A valine at the end of a helix, bordering a short glycine-leucine stretch of loop, marked the site on the damage-inducible protein DinB from Pedobacter. Nearby lay a helix mixing leucines with polar and charged residues. Mutants of a 69-residue helical minibinder were ranked against this surface. Every structure and every effect on binding reported here came from computation, not from experiment.

Target sequence: MLIQELNWFKMIEEFIAYTKLADTKVMDVFSSIDKNLPDAERLFSHILNAQHIWANRIVGLKPVFEVWQEHDKHNFQAISKNNFTLIESCLDNLSLETLVLYYDSRGNEHKNTIGTMFMQMLNHSTYHRGQIVSMLKAAGIEPPATDYILFKRNNLL

Starting binder: ETRLARRLRSFGGAPEEDLDALLERLDAAAASGEATPQSERVLEVLDRYLDAVGGDSPAARRRRRRRAR

Co-folded model of the target and the binder:
Amino acid sequence: MLIQELNWFKMIEEFIAYTKLADTKVMDVFSSIDKNLPDAERLFSHILNAQHIWANRIVGLKPVFEVWQEHDKHNFQAISKNNFTLIESCLDNLSLETLVLYYDSRGNEHKNTIGTMFMQMLNHSTYHRGQIVSMLKAAGIEPPATDYILFKRNNLL
Amino acid sequence: ETRLARRLRSFGGAPEEDLDALLERLDAAAASGEATPQSERVLEVLDRYLDAVGGDSPAARRRRRRRAR
Repeated sequence: MLIQELNWFKMIEEFIAYTKLADTKVMDVFSSIDKNLPDAERLFSHILNAQHIWANRIVGLKPVFEVWQEHDKHNFQAISKNNFTLIESCLDNLSLETLVLYYDSRGNEHKNTIGTMFMQMLNHSTYHRGQIVSMLKAAGIEPPATDYILFKRNNLL
Repeated sequence: ETRLARRLRSFGGAPEEDLDALLERLDAAAASGEATPQSERVLEVLDRYLDAVGGDSPAARRRRRRRAR
């Protein structure tokens, strides 16, 4: 069973669930090692900030983090939890077809559907997570397995 | 249970505590006249969720104080 609107919702819902789980596995790696990886941690802060900023744009709240603000890695899990609380509240209660007016960091006005704003946020997270995986490998740390298909095969989504 | 409650439990912890920061911000937007249709819808649904589960979280106490006005 699928109608076009239900298909779109299910795709975004699953992409949100994937991103949440994949980010959790990266946070688990940061928690498991004693040394700091400043470049990888800075990129993970950027993932969290972008999620926060896009979710706040969707609901019209003023973001409280800057795009490159750095967070202590011991706060990553709490920030992620706050992000996905807002993200999932939006998914369950707002239409993906709703147009939202928002302003970028330069103050320019834009209008996009909520579905497009989710796609940007989630795609951005996956992009930078790939860079973090490369940094972990270069540092001799086993990166987490975050291929989407692995989560599907293991019934995690 | 709602989809939201199920999702919040996947992080572990108490859902009411996970909602505190969000609810504080939604309340502030409403109080300052900066609410949007989206933020009002989300606040309405979370208020109903907190009514249904009850509790004594800071968000629940702020909601009770707001309604008492």

That valine, target Val59, lay against binder helix 3. Each mutant was made from and compared with the current lead, initially the starting binder. All edited residues belonged to the binder.

## Mutant 1: Thr36Trp and Gln38Glu

Loop residue Thr36 hydrogen-bonded to the backbone of target Val59 and touched Gly60, while Gln38 in helix 3 rested against target Val59 and Leu94. Replacing them with tryptophan and glutamate was predicted to diminish binding. No reliable binding geometry emerged. Losing the threonine hydroxyl or placing a charge beside nonpolar residues could have been responsible.

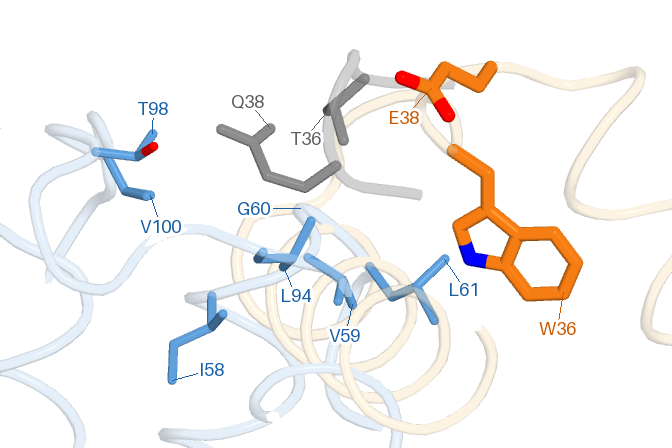
Thr36Trp and Gln38Glu superposed on the earlier pose near target Val59, Gly60 and Leu94, with old side chains gray, new ones orange and target residues blue. Only one of the repeated predictions is pictured each time, with dashes for its possible hydrogen bonds; the description keeps to bonds found in a majority of the models.

## Mutant 2: Phe11Tyr and Glu34Gln

Phe11 in helix 1, which contacted target Lys20, Lys81 and Phe84, became tyrosine, and loop residue Glu34, which grazed target Gly60, became glutamine. Predicted binding was essentially unchanged, and neither edit was kept. Tyr11 still reached both lysines and Gln34 remained peripheral, consistent with conservative replacements, although some helix 1 contacts disappeared.

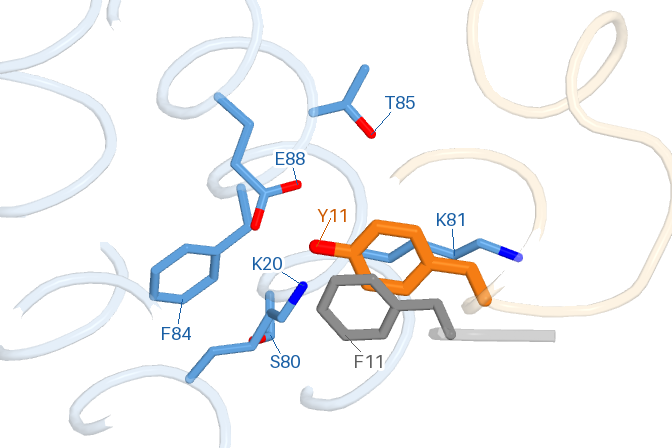
Phe11Tyr beside target Lys20, Lys81 and Phe84.

## Mutant 3: Arg41Asn and Val45Leu

In helix 3, Arg41 lay against target Asn93 and Leu94, and Val45 also met Asn93. Substituting asparagine and leucine was predicted to diminish binding sharply. The binder could not be placed with confidence. Shortening one side chain while enlarging its neighbor a turn away may have spoiled the fit of this helix face.

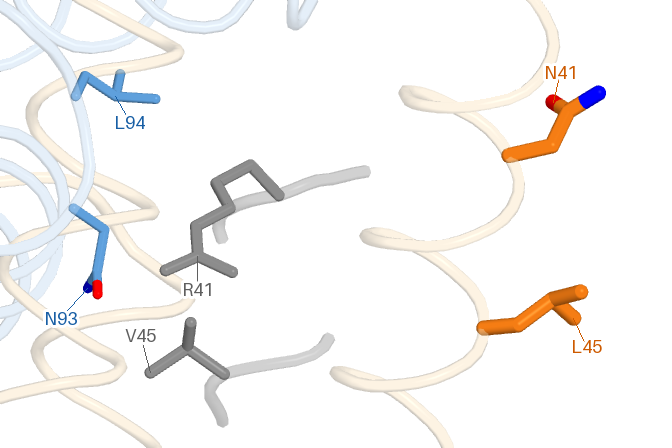
Arg41Asn and Val45Leu superposed on the earlier pose, with target Asn93 and Leu94.

## Mutant 4: Arg7Gly and Leu8Met

Arg7 in helix 1 formed salt bridges with target Glu13 and Asp92, touched Glu88 and made a backbone hydrogen bond to Lys20. Binder Leu8 contacted target Thr85. Changing the pair to glycine and methionine was predicted to boost binding greatly, and this mutant became the current lead.

The binder shifted, with the Gly7 backbone hydrogen-bonding to target Asn93 and Met8 making no persistent contact. Binder Arg6 now met target Asp92, binder Ser10 met target Glu88 and Ser89, and binder Phe11 lay against target Thr85 and Ser89. Removing the long arginine may have let helix 1 settle closer, but neither edit was tested alone.

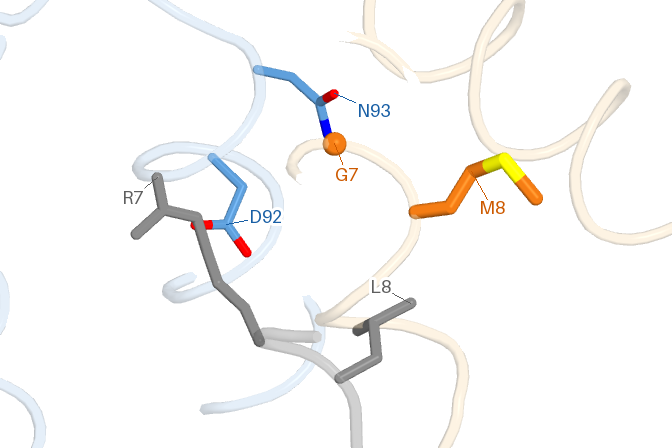
Arg7Gly and Leu8Met near target Asp92 and Asn93, with the old binder superposed on the new pose.

## Mutant 5: Arg25Thr

From helix 2, Arg25 hydrogen-bonded to target Asn56 and the Lys62 backbone while lying along Leu61. Threonine here was predicted to diminish binding severely. No dependable pose was obtained, and such a short side chain probably could not reach those polar partners.

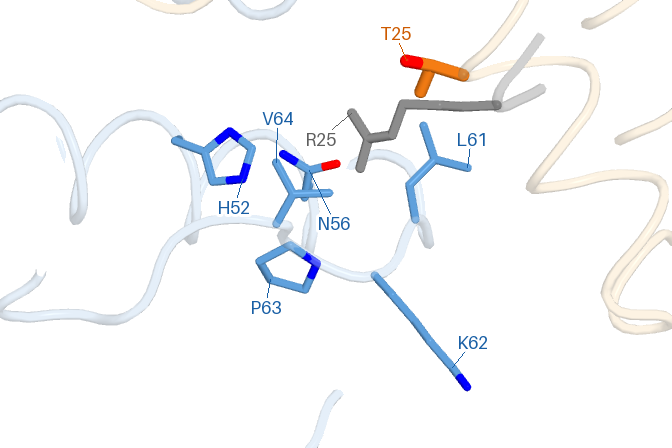
Arg25Thr superposed on the earlier pose, near target Asn56, Leu61 and Lys62.

## Mutant 6: Gly7Asp and Arg25Lys

Aspartate replaced Gly7, whose backbone bonded to target Asn93, and lysine replaced Arg25 opposite target Asn56, Leu61 and Lys62. Together they were predicted to diminish binding greatly. Lys25 preserved the arginine's contacts, whereas Asp7 disengaged and binder Arg6 and Ser10 lost contacts. This suggested, without isolating the cause, that aspartate fitted poorly near the target's acidic Glu88 and Asp92.

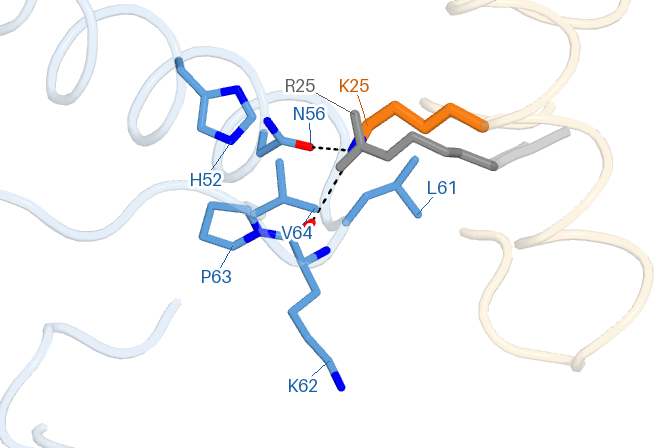
Arg25Lys with target Asn56, Leu61 and Lys62.

## Mutant 7: Phe11Tyr and Arg41Val

Phe11, against target Thr85 and Ser89, became tyrosine, and Arg41, against target Asn93 and Leu94, became valine. Binding was predicted to diminish steeply. Val41 kept the same partners, but the binder moved and Tyr11 lay by target Lys20 and Lys81. Tyrosine, tolerated in mutant 2, may have favored the starting arrangement of helix 1, though valine could also have contributed.

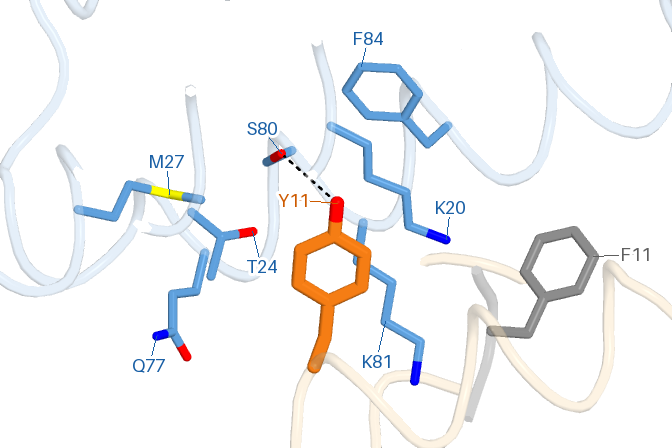
Phe11Tyr near target Lys20, Lys81 and Phe84, with the old binder superposed on the new pose.

## Mutant 8: Ala68Arg

Ala68, near the end of helix 4, had no lasting contact with the target. Arginine left predicted binding about the same and was not retained. It also stayed out of the interface, which probably explained the neutral result.

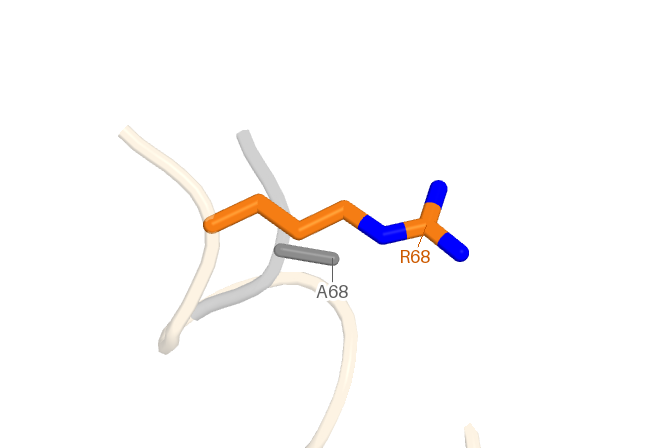
Ala68Arg, with no target residue near enough to draw.

## Mutant 9: Gln38Glu and Arg41Glu

Glutamates replaced Gln38 and Arg41, which between them covered target Val59, Asn93 and Leu94. The pair was predicted to diminish binding by a wide margin. The modelled complex was too uncertain to assign contacts. Two carboxylates plausibly suited this partly nonpolar patch poorly, especially with target Asp92 nearby.

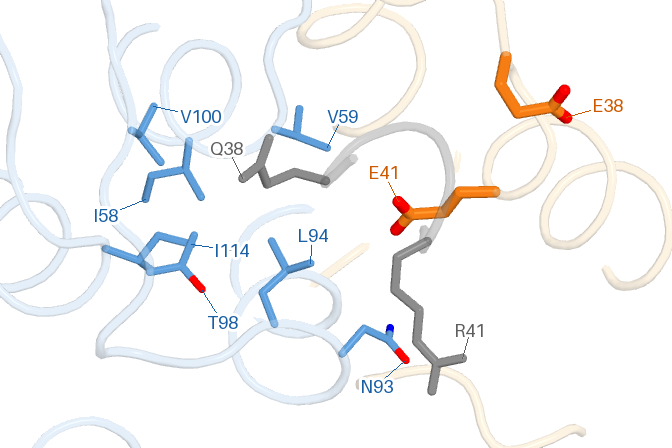
Gln38Glu and Arg41Glu superposed on the earlier pose, near target Val59, Asn93 and Leu94.

## Mutant 10: Phe11Asp and Ser39Met

Phe11 contacted target Thr85 and Ser89, while Ser39 in helix 3 sat against target Val59, their backbones joined by a hydrogen bond. With aspartate and methionine in their places, binding was predicted to diminish drastically. No trustworthy placement resulted. Exchanging an aromatic ring for a charge and crowding a close backbone approach were both plausible causes.

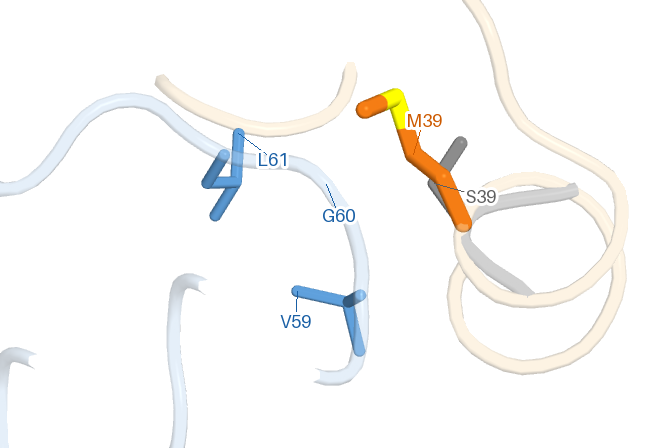
Ser39Met beside target Val59, Gly60 and Leu61.

## Mutant 11: Gly55Ser

Serine replaced Gly55, a loop residue outside the interface. The edit had no appreciable effect on predicted binding and was set aside. Ser55 likewise found no stable partner, and the loop apparently accommodated a small side chain.

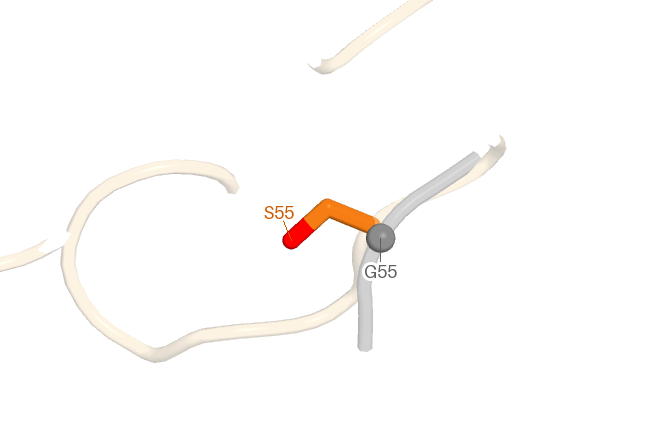
Gly55Ser, with no target residue in drawing range.

## Mutant 12: Ala52Ser

Ala52 in helix 3 made no sustained target contact. Its replacement by serine was predicted to boost binding, and the edit joined the current lead. Ser52 did not engage the target either, and binder Arg6 ceased resting against target Asp92, so the contacts did not explain the gain.

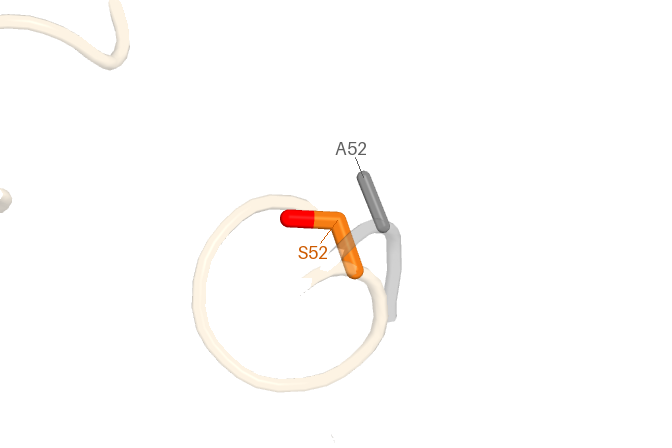
Ala52Ser, with no target residue close enough to show.

## Mutant 13: Ser39Tyr

Tyrosine replaced Ser39, which shared a backbone hydrogen bond with target Val59. This single edit was predicted to diminish binding heavily. The binder's position became uncertain, as it had with methionine here in mutant 10, suggesting too little room for a bulky side chain.

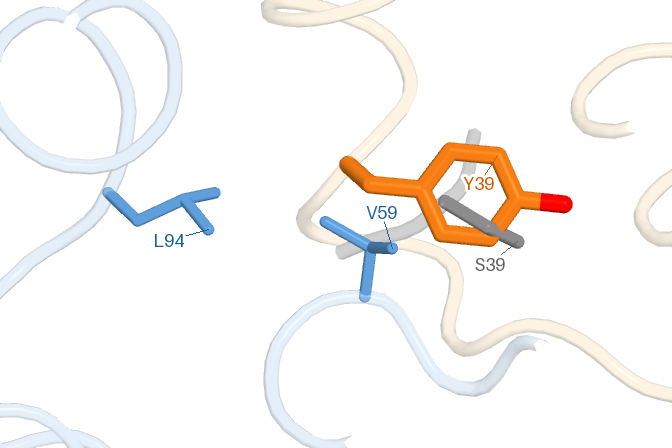
Ser39Tyr with target Val59 and Leu94.

## Mutant 14: Arg25Ile

Arg25, which linked target Asn56, Leu61 and Lys62, became isoleucine. The change was predicted to diminish binding. Ile25 only brushed target Leu61, and the binder shifted, losing the bond from its Gly7 to target Asn93. Like threonine, isoleucine presumably lacked the reach for this site, and its side chain could donate no hydrogen bonds.

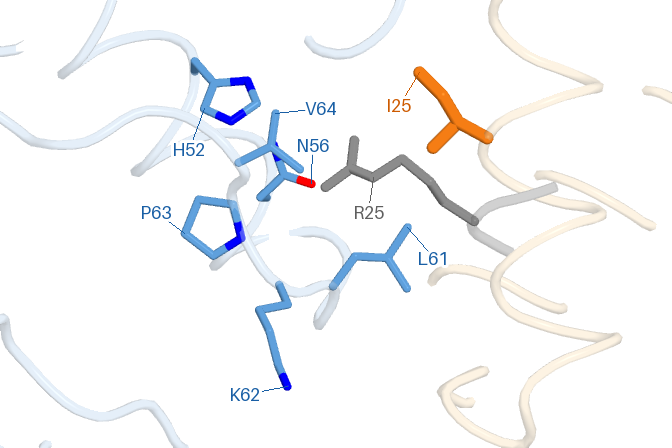
Arg25Ile near target Asn56, Leu61 and Lys62.

## Mutant 15: Arg65Ala

Arg65 in helix 4, which had no regular target partner, was trimmed to alanine. Predicted binding held roughly level, and the current lead stood. Ala65 was equally uninvolved, consistent with helix 4 lying outside the interface.

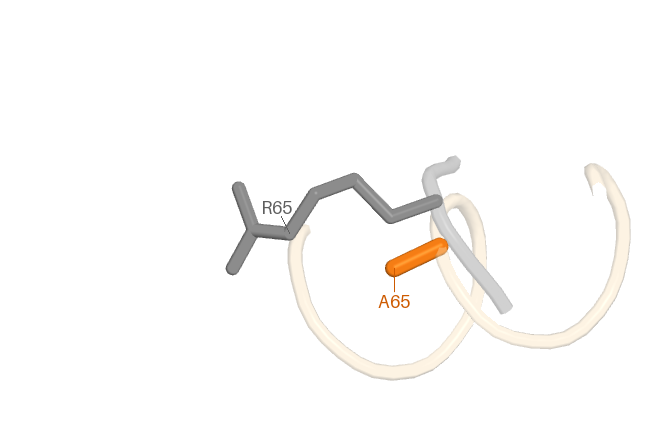
Arg65Ala, with no target residue near enough to appear.

## Mutant 16: Ala14Gly

Ala14, in the loop after helix 1, only skimmed target Lys81 and Thr85. Removing its methyl group was predicted to diminish binding strongly. Gly14 held no contact, and the binder moved, separating its Gly7 and Ser10 from their partners and bringing its Arg3 to target Glu13 and Glu88. A more flexible loop may have positioned helix 1 less well.

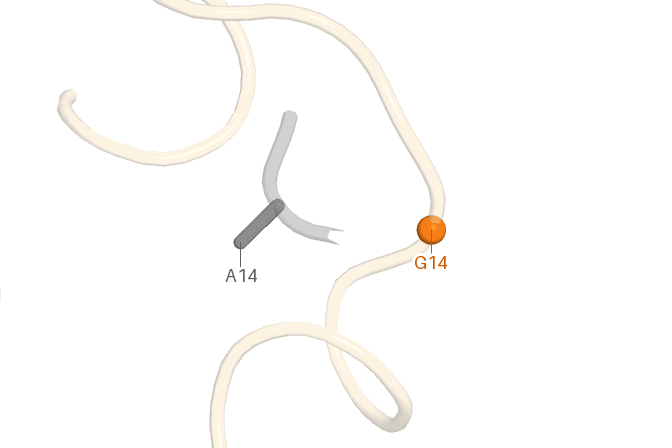
Ala14Gly with the old binder superposed on the new pose and no target residue close enough to draw.

## Mutant 17: Ser10Leu and Thr36Leu

Ser10 touched target Glu88 and Ser89 and hydrogen-bonded to the latter's backbone, while Thr36 bonded to the backbone of target Val59. Leucine at both positions was predicted to diminish binding sharply. No convincing pose remained. Each edit exchanged a small hydroxyl-bearing side chain for a larger nonpolar one, so either could have broken a close polar contact.

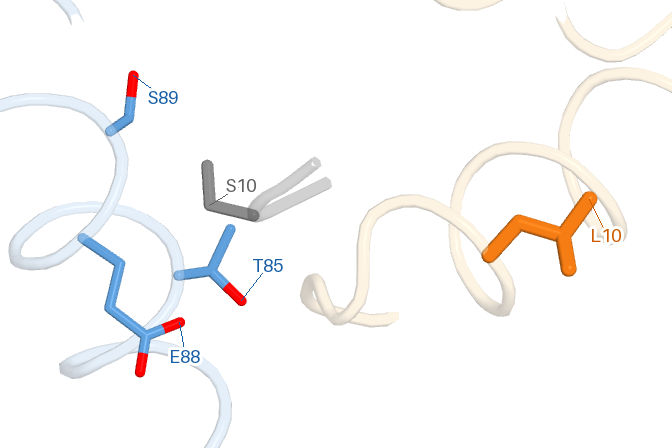
Ser10Leu superposed on the earlier pose, with target Thr85, Glu88 and Ser89.

## Mutant 18: Gly12Glu and Gly55Ala

Loop residues Gly12 and Gly55, neither in steady contact with the target, became glutamate and alanine. The combination was predicted to boost binding, and both edits entered the current lead. Neither new residue engaged the target, although binder Arg6 again rested against target Asp92. Stiffer loops might have helped, but the contacts gave no direct explanation.

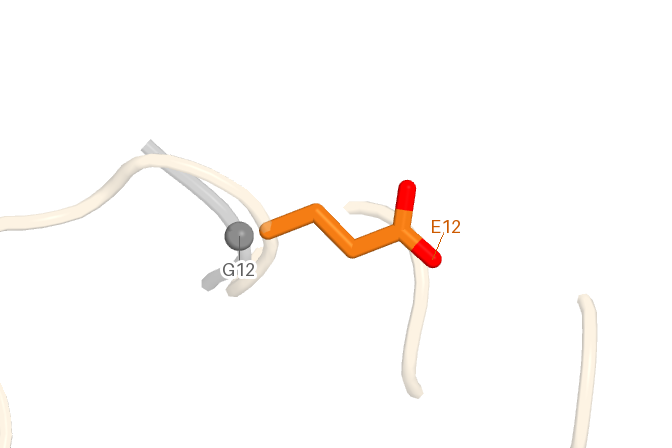
Gly12Glu, with no target residue within drawing distance.

## Mutant 19: Gln38Tyr and Ser39Asp

Tyrosine replaced Gln38, beside target Val59 and Leu94, and aspartate replaced Ser39, the backbone partner of that valine. Binding was predicted to diminish. In a different pose, Tyr38 hydrogen-bonded to the backbone of target Ile58 and touched Leu94 and Thr98, while Asp39 had no stable partner. The new contacts apparently did not offset losing those with target Val59.

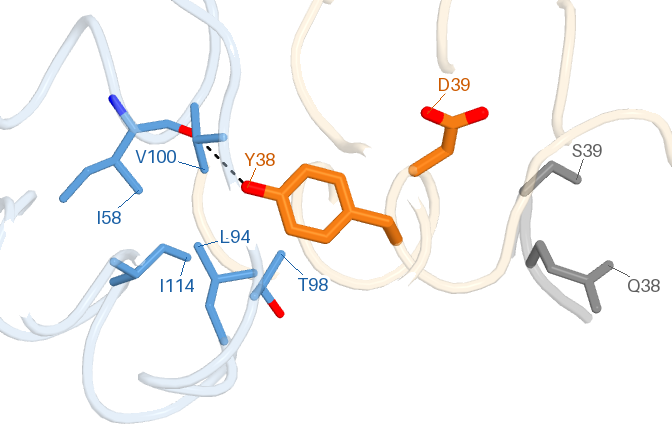
Gln38Tyr and Ser39Asp near target Ile58, Leu94 and Thr98, with the old binder superposed on the new pose.

## The top-ranked design and the target's preferences

Mutant 18 ranked highest, carrying Arg7Gly, Leu8Met, Gly12Glu, Ala52Ser and Gly55Ala. Its interface was modelled with confidence, and its predicted binding far exceeded that of the starting binder.

Final sequence: ETRLARGMRSFEGAPEEDLDALLERLDAAAASGEATPQSERVLEVLDRYLDSVGADSPAARRRRRRRAR

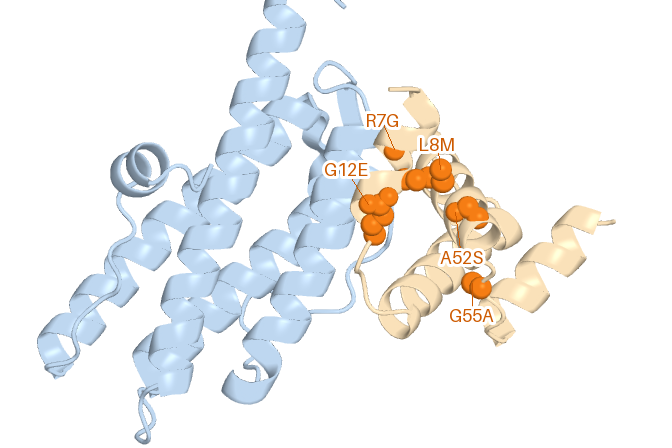
The whole final complex, with the target pale blue, the binder pale orange and side chains that differ from the start as orange spheres.

The predictions favored an interface spread over three binder helices. On helix 1, they favored Gly7, introduced alongside Met8, with its backbone bonded to target Asn93. Beside it, Arg6 formed a salt bridge with target Asp92, and the small Ser10 and aromatic Phe11 covered target Thr85, Glu88 and Ser89. On helix 2, Leu22 and Leu26 met target Leu86 and Leu61, although neither was varied. Position 25 called for a long hydrogen-bond donor reaching target Asn56 and the Lys62 backbone. Arginine ranked best there, and lysine was never tested alone.

Around target Val59, the predictions favored a hydroxyl at binder position 36, neutral glutamine at 38 and a small residue at 39 that let the backbones meet. Binder Arg41, Val42 and Val45 completed this face against target Val59, Asn93 and Leu94. Away from the interface, Ser52 and the Glu12 and Ala55 pair were favored for unclear reasons, while the helix 4 edits mattered little.

The clearest things to avoid, judged from single edits, were shorter branched side chains at binder position 25, bulk at 39 and glycine at 14. Paired edits also argued, less specifically, against acidic residues at 7, 11, 38, 39 and 41, shorter side chains at 41, and large nonpolar replacements for the hydroxyl-bearing residues at 10 and 36.